Student: The target is the bacterial addiction module toxin RelE: MDWDVNFTYEGKEDLEKLSGEVRERVFNKIVWLKNNFGQIVSLPLSNEWRGFFKLRVGDWRVIYDIDNKLKEITIHRIDKRDKVYKRK

The starting nanobody, numbered sequentially like the target, is: QVQLVETGGGLVQPGGSLRLSCTASGFIFSRRGMNWVRQAPGKGLEWLSGINRRETKKYYVDSVKGRFTISRDNAKNTLYLQMNSLQPDDTAVYFCARLSISIITPGLNNGYWGQGTQVTVSS

Predicted structure:
């Protein structure tokens, strides 16, 4: 079962802005996501990204969504994770 | 089954205006960027404009900047192109497209296209 992985304009821009080493690591992890999608559990996001998922790559996260009918994974944003958590 | 249906084309005089609409179904419209592309007689496809899902970023080829405005209504699953100051060079079939950039499948269009609507600018 082949999943198609594609980018929004914003996701592609985010990928292209990364340094060569980070860009390569992120790209390889996205290819890994495609090849292993049937055997992984997607990590959901909340709030403004409700219904979307994340893929962690070191200090970076890849935000994507899934269309099961079309077998599509779409990369929306790639940003640097903030390690600050809401705790008291 | 993705469907994109363009309307609003027609014959207009130079300097005139038209508003194109594209109604989408078969995918979650509010989660995808959308595009307008045209094909003039005897020419290849020309990408014109794109818009992100939230309408916070709009992109234009230089030849239409200031004259064309892309917009969307996510509640109505509809994409728009307002075309002002039309000139004979704008004569083309205009396509609504959901384009994506594939990692694996190279090519301009790993995406979905409408049937197109004819715009003719003639005196």
């Amino acid at each position: 079962m082949d999943w198609d992985v594609n980018f929004t304009y914003e996701g592609k821009e985010d990928l292209e802005k990364l340094s060569g080493e980070v860009r390569e690591r992120v790209f390889n992890k996205i290819v890994w996501l495609k090849n292993n999608f049937g055997q992984i559990v997607s990590l959901p996001l909340s709030n403004e990204w409700r219904g979307f998922f994340k893929l962690r790559v070191g200090d970076w996260r890849v935000i994507y969504d899934i269309d099961n009918k079309l077998k599509e994974i779409t990369i929306h944003r790639i940003d640097k994770r903030d390690k600050v958590y809401k705790r008291k | 089954q993705v469907q994109l249906v363009e309307t609003g084309g027609g014959l207009v005089q130079p300097g005139g205006s038209l508003r194109l609409s594209c109604t989408a179904s078969g995918f979650i419209f509010s989660r995808r960027g959308m595009n307008w592309v045209r094909q003039a007689p005897g020419k290849g496809l020309e990408w014109l404009s794109g818009i992100n899902r939230r309408e916070t970023k709009k992109y234009y080829v230089d030849s239409v900047k200031g004259r064309f405005t892309i917009s969307r209504d996510n509640a109505k699953n509809t994409l728009y192109l307002q075309m002002n100051s039309l000139q004979p060079d704008d004569t083309a079939v205009y396509f609504c497209a959901r384009l994506s950039i594939s990692i694996i499948t190279p090519g301009l269009n790993n995406g979905y296209w409408g049937q197109g609507t004819q715009v003719t600018v003639s005196s």

Tutor: Every structure and outcome here is a computed prediction, untested by experiment.

Student: In the first round, does binding rise after R32Y?

Tutor: No, it is predicted to fall. Arg32, in the binder's CDR1, forms a salt bridge with target Asp65 and a hydrogen bond with target Thr74. With tyrosine, no reliable binding arrangement emerges, plausibly because a neutral ring cannot replace the charge pairing.

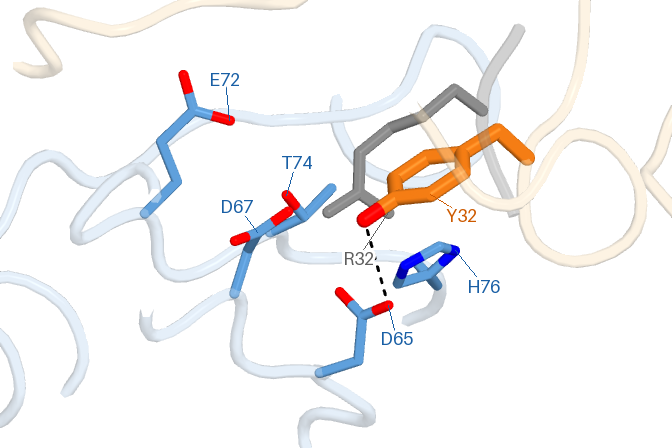
R32Y is shown with the old side chain gray, the new one orange, and target Asp65, Asp67, Glu72, Thr74 and His76 blue. Throughout, dashed lines are the polar contacts of just the one model drawn; the text goes by what most predictions agree on, which may be fewer bonds.

Student: Is binding preserved, improved or reduced following R53I?

Tutor: Roughly preserved, in the prediction. This CDR2 position trades contact with target Phe52 for target His76, while binder Arg31 loses its salt bridge to target Asp65 and binder Arg32 leaves target Thr74. The new contact may offset those losses. The starting design remains the current lead.

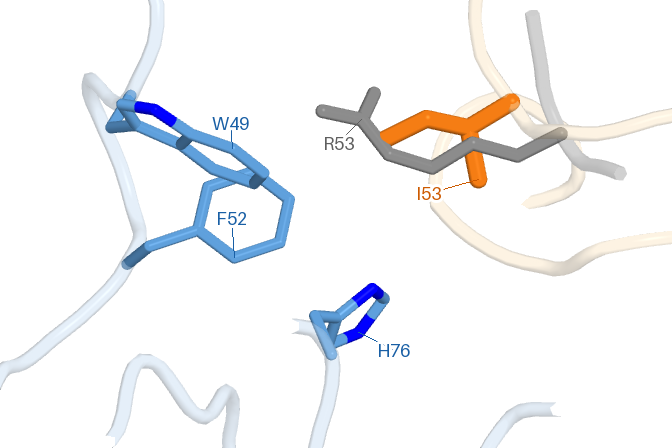
R53I is shown with target Trp49, Phe52 and His76.

Student: Would I104L count as an affinity-maturing replacement?

Tutor: Yes, it matures predicted affinity and is carried forward. Both side chains at this CDR3 position rest against target Lys34. Elsewhere, binder Arg54 gains contact with target Lys88, though binder Lys57 nears the like-charged target Arg87. Leucine branches farther from the backbone and may fit more comfortably, but the local contacts do not explain the gain.

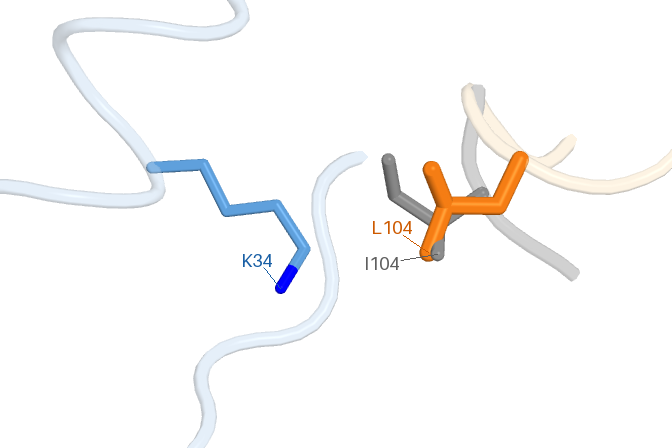
I104L is shown with target Lys34.

Student: Does binding rise after I101H?

Tutor: No, predicted binding falls sharply. Ile101 in CDR3 makes a backbone-to-backbone hydrogen bond with target Phe7 and leans against target Lys12. The histidine variant cannot be placed with confidence. Its polar ring may fit poorly where the two backbones meet.

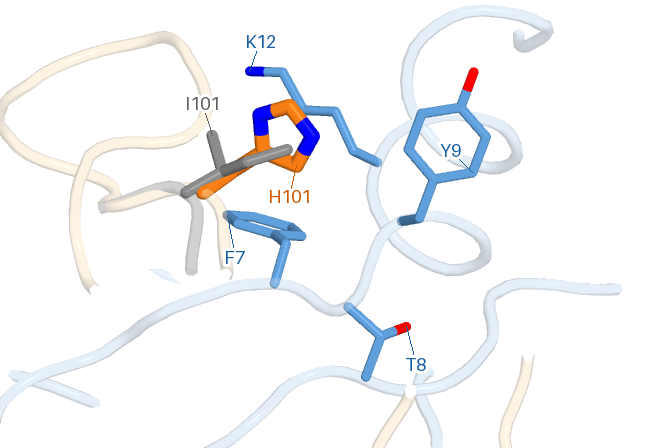
I101H is shown with target Phe7, Thr8, Tyr9 and Lys12.

Student: Is binding preserved, improved or reduced with Y112V?

Tutor: Greatly reduced, by prediction. Tyr112 in CDR3 only grazes target Leu70 and Glu72, yet valine leaves the complex uncertain. Such light contacts do not explain so large a loss; perhaps the ring supports the loop's shape.

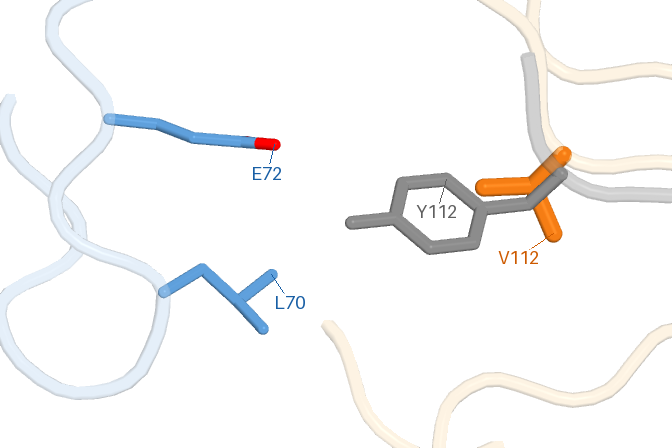
Y112V is shown with target Leu70 and Glu72.

Student: Would I101V mature affinity?

Tutor: No, it erodes predicted affinity. Valine keeps the backbone bond to target Phe7 and the contact with target Lys12, and binder Lys57 even moves clear of target Arg87. The contacts offer no clear cause, though valine, one carbon smaller, may fill the space less well.

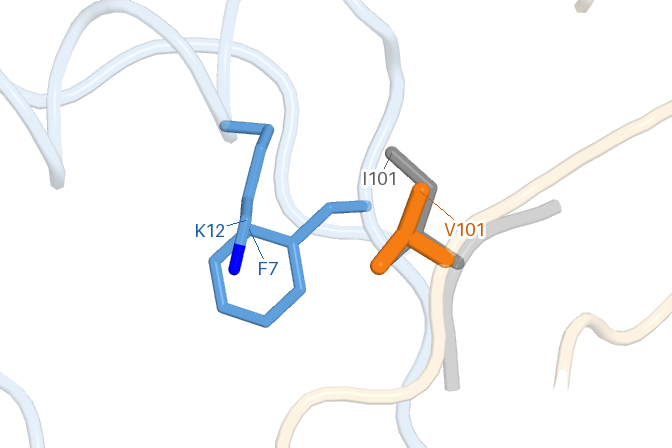
I101V is shown with target Phe7 and Lys12.

Student: Does binding rise in the round with N52E?

Tutor: No, it is expected to fall. Asn52 in CDR2 touches and hydrogen-bonds to target Glu10. Glutamate yields no dependable pose, probably because it swaps a hydrogen-bond donor for a negative charge facing another.

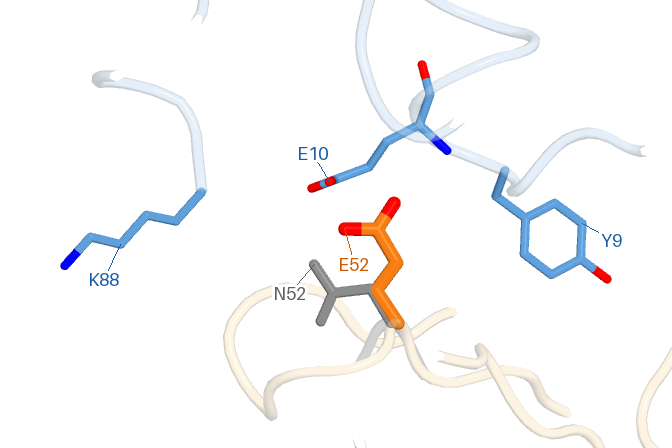
N52E is shown with target Tyr9, Glu10 and Lys88.

Student: Does K57V preserve, improve or reduce binding?

Tutor: It greatly reduces modelled binding. In the current lead, Lys57 of CDR2 forms a salt bridge with target Glu13, despite lying near the positive target Arg77 and Arg87. Valine gives no trustworthy arrangement, suggesting that lysine's reach and charge are worth more than relief from repulsion.

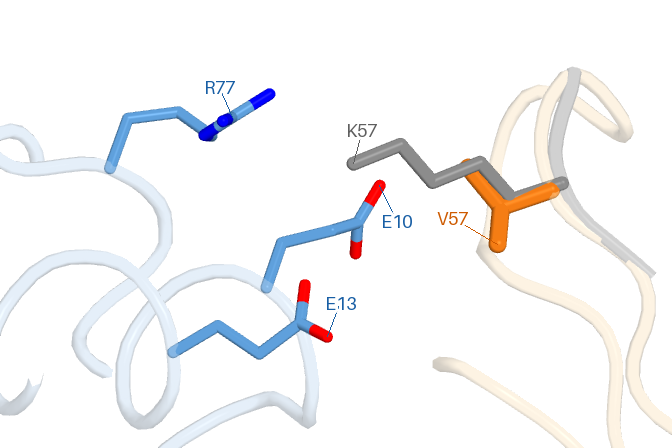
K57V is laid onto the earlier design's pose, with target Glu10, Glu13 and Arg77.

Student: Would R98G be considered affinity-maturing?

Tutor: No, it severely erodes computed affinity. Arg98 in CDR3 makes a salt bridge with target Glu72, and with glycine the binder's placement becomes doubtful. Glycine removes the charge and may also loosen the loop.

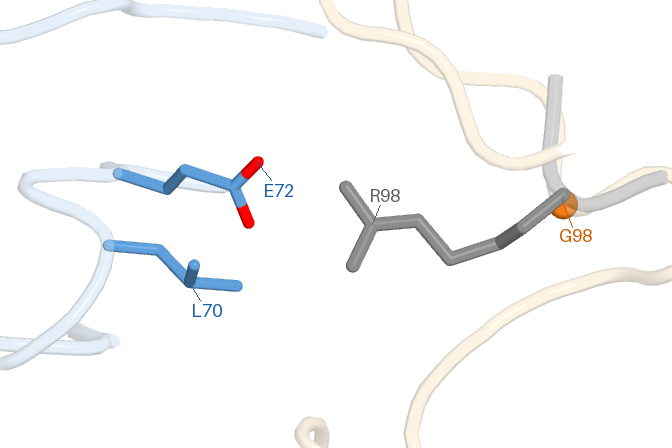
R98G is laid onto the earlier design's pose, with target Leu70 and Glu72.

Student: Does binding rise after G33D?

Tutor: Yes, predicted binding rises greatly. Gly33 in CDR1 has no consistent target contact, whereas aspartate nestles against target Thr8 and Tyr9 and hydrogen-bonds to the latter's backbone. Binder Asn35 also picks up a hydrogen bond to target Tyr9.

Filling this space with a short hydrogen-bond acceptor seems to outweigh losing binder Arg32's bond to target Thr74 and binder Asn52's packing against target Glu10. Binder Lys57 also moves clear of target Arg87. The current lead now carries I104L and G33D.

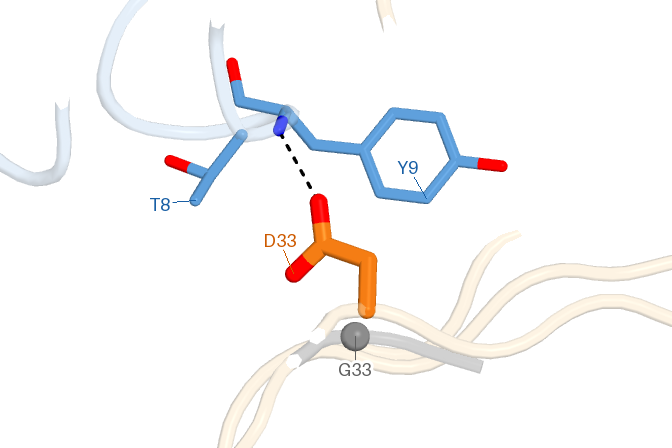
G33D is shown with target Thr8 and Tyr9.

Student: On this background, is binding preserved, improved or reduced following R32Y?

Tutor: Greatly reduced, in the prediction. Binder Arg32 now holds only its salt bridge to target Asp65, and tyrosine again leaves the pose unresolved. With the bond to target Thr74 already gone, this points to charge as arginine's main contribution.

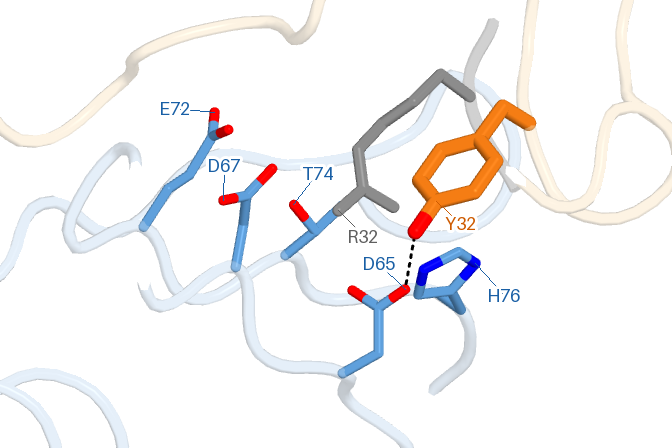
R32Y is shown with target Asp65, Asp67, Glu72, Thr74 and His76.

Student: Would I51T mature affinity?

Tutor: No, predicted affinity stays about flat, and the replacement is not kept. Ile51 in CDR2 merely brushes target Tyr9, and threonine makes no lasting contact, so there is apparently little to lose.

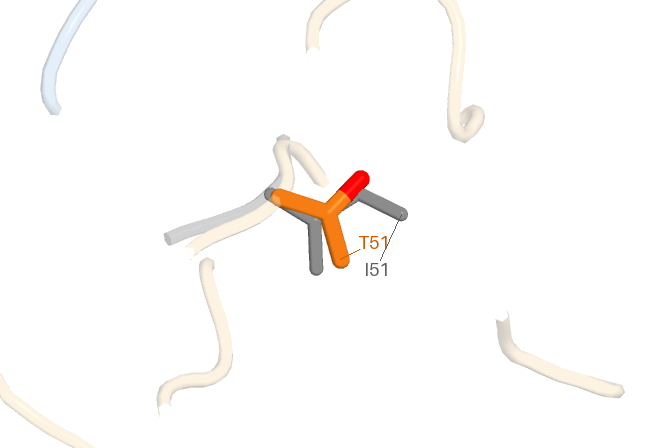
I51T is shown with no target residue close enough to draw.

Student: Does binding rise after D33T?

Tutor: No, it is predicted to fall steeply. Threonine still touches target Tyr9 but loses aspartate's bond to that backbone and its contact with target Thr8. Farther away, binder Ile103 loses its backbone bond to target Val5 and its contacts with target Val5 and Ile30. The carboxylate may therefore help seat CDR3 as well as CDR1.

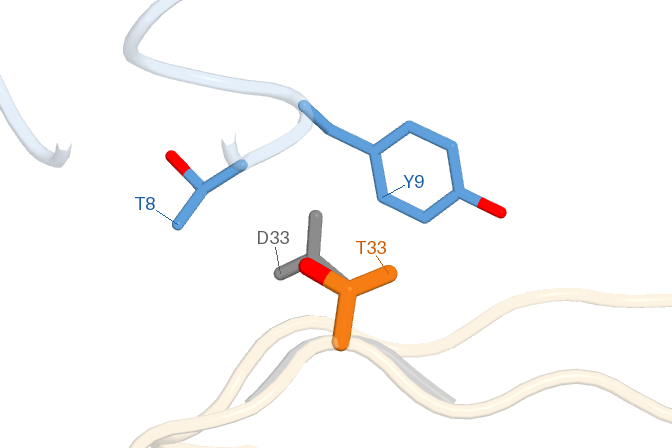
D33T is shown with target Thr8 and Tyr9.

Student: Is binding preserved, improved or reduced following D33Y?

Tutor: Greatly reduced, as modelled. Binder Asp33's hold on target Thr8 and Tyr9 gives way to an uncertain complex. Tyrosine is probably too bulky to reproduce the close approach to the target's backbone.

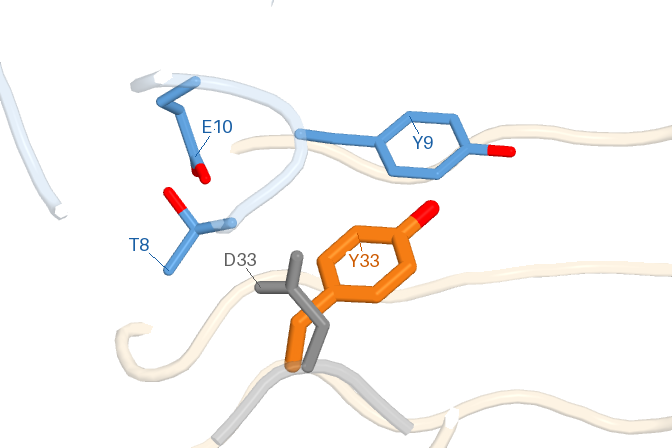
D33Y is shown with target Thr8, Tyr9 and Glu10.

Student: Would N35M be an affinity-maturing replacement?

Tutor: No, it erodes expected affinity. Asn35 in CDR1 hydrogen-bonds to target Tyr9, which methionine hardly contacts. Binder Leu99 gains contact with target Thr8 and Tyr9, and binder Ile101 with target Phe7, while binder Ser100 loses its packing against target Asn6. The added packing apparently cannot repay those losses.

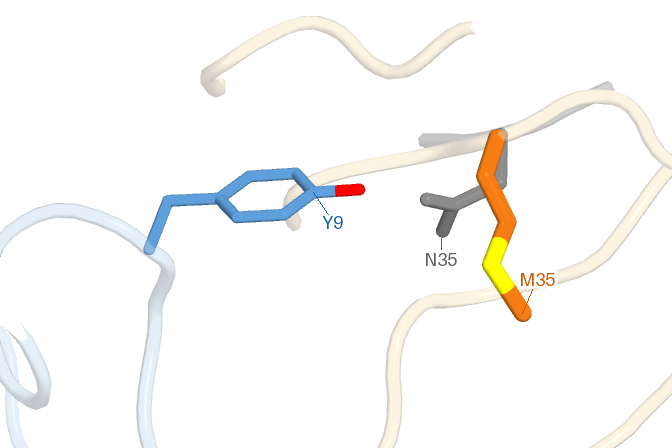
N35M is shown with target Tyr9.

Student: Does binding rise after S100P?

Tutor: Yes, predicted binding rises, and the replacement joins the current lead. Ser100 in CDR3 touches and hydrogen-bonds to target Asn6; proline keeps only the packing. However, binder Ile101 gains contact with target Phe7 and Tyr9, and binder Tyr112 gains a hydrogen bond to target Glu72. Proline restricts the backbone and may hold the loop in a shape that suits this surface.

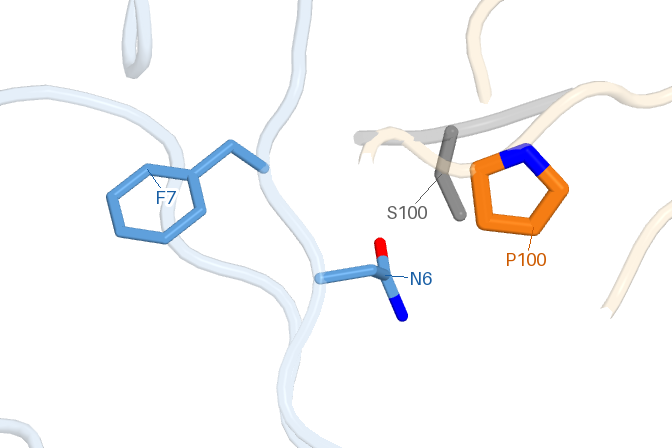
S100P is shown with target Asn6 and Phe7.

Student: Which design ranks best overall?

Tutor: The one combining G33D, S100P and I104L, which is predicted to bind far better than the start, with a confidently modelled interface: QVQLVETGGGLVQPGGSLRLSCTASGFIFSRRDMNWVRQAPGKGLEWLSGINRRETKKYYVDSVKGRFTISRDNAKNTLYLQMNSLQPDDTAVYFCARLPISILTPGLNNGYWGQGTQVTVSS

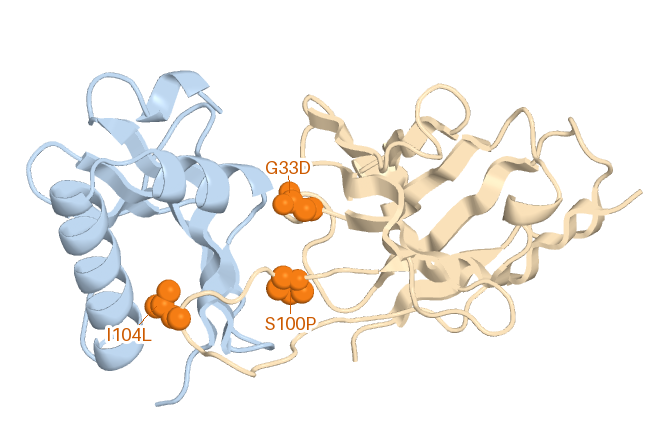
The whole final complex shows the target in pale blue and the binder in pale orange, with the side chains changed by G33D, S100P and I104L as orange spheres.

Student: What does this target want from a binder?

Tutor: The predictions favor short polar side chains facing target Thr8, Tyr9 and Glu10: binder Asp33 to bond with the backbone, supported by binder Asn35 and Asn52. They also favor binder Arg32 and Arg98 opposite the acidic target Asp65 and Glu72, and the long, charged Lys57 in CDR2.

In CDR3, they favor a rigid Pro100, an aliphatic Ile101 with its backbone paired to target Phe7, and an aromatic Tyr112. Leucine is preferred at binder position 104, where in the final model it lies against target Val5, Phe7, Phe27, Ile30, Val31 and Lys34, a largely hydrophobic patch.

Binder positions 51 and 53 each tolerate the one replacement tried. The predictions argue against removing the positive charges at binder positions 32, 57 and 98, placing an acid opposite target Glu10, or putting threonine or tyrosine at binder position 33. They also disfavor methionine at binder position 35, histidine or valine at 101, and valine at 112.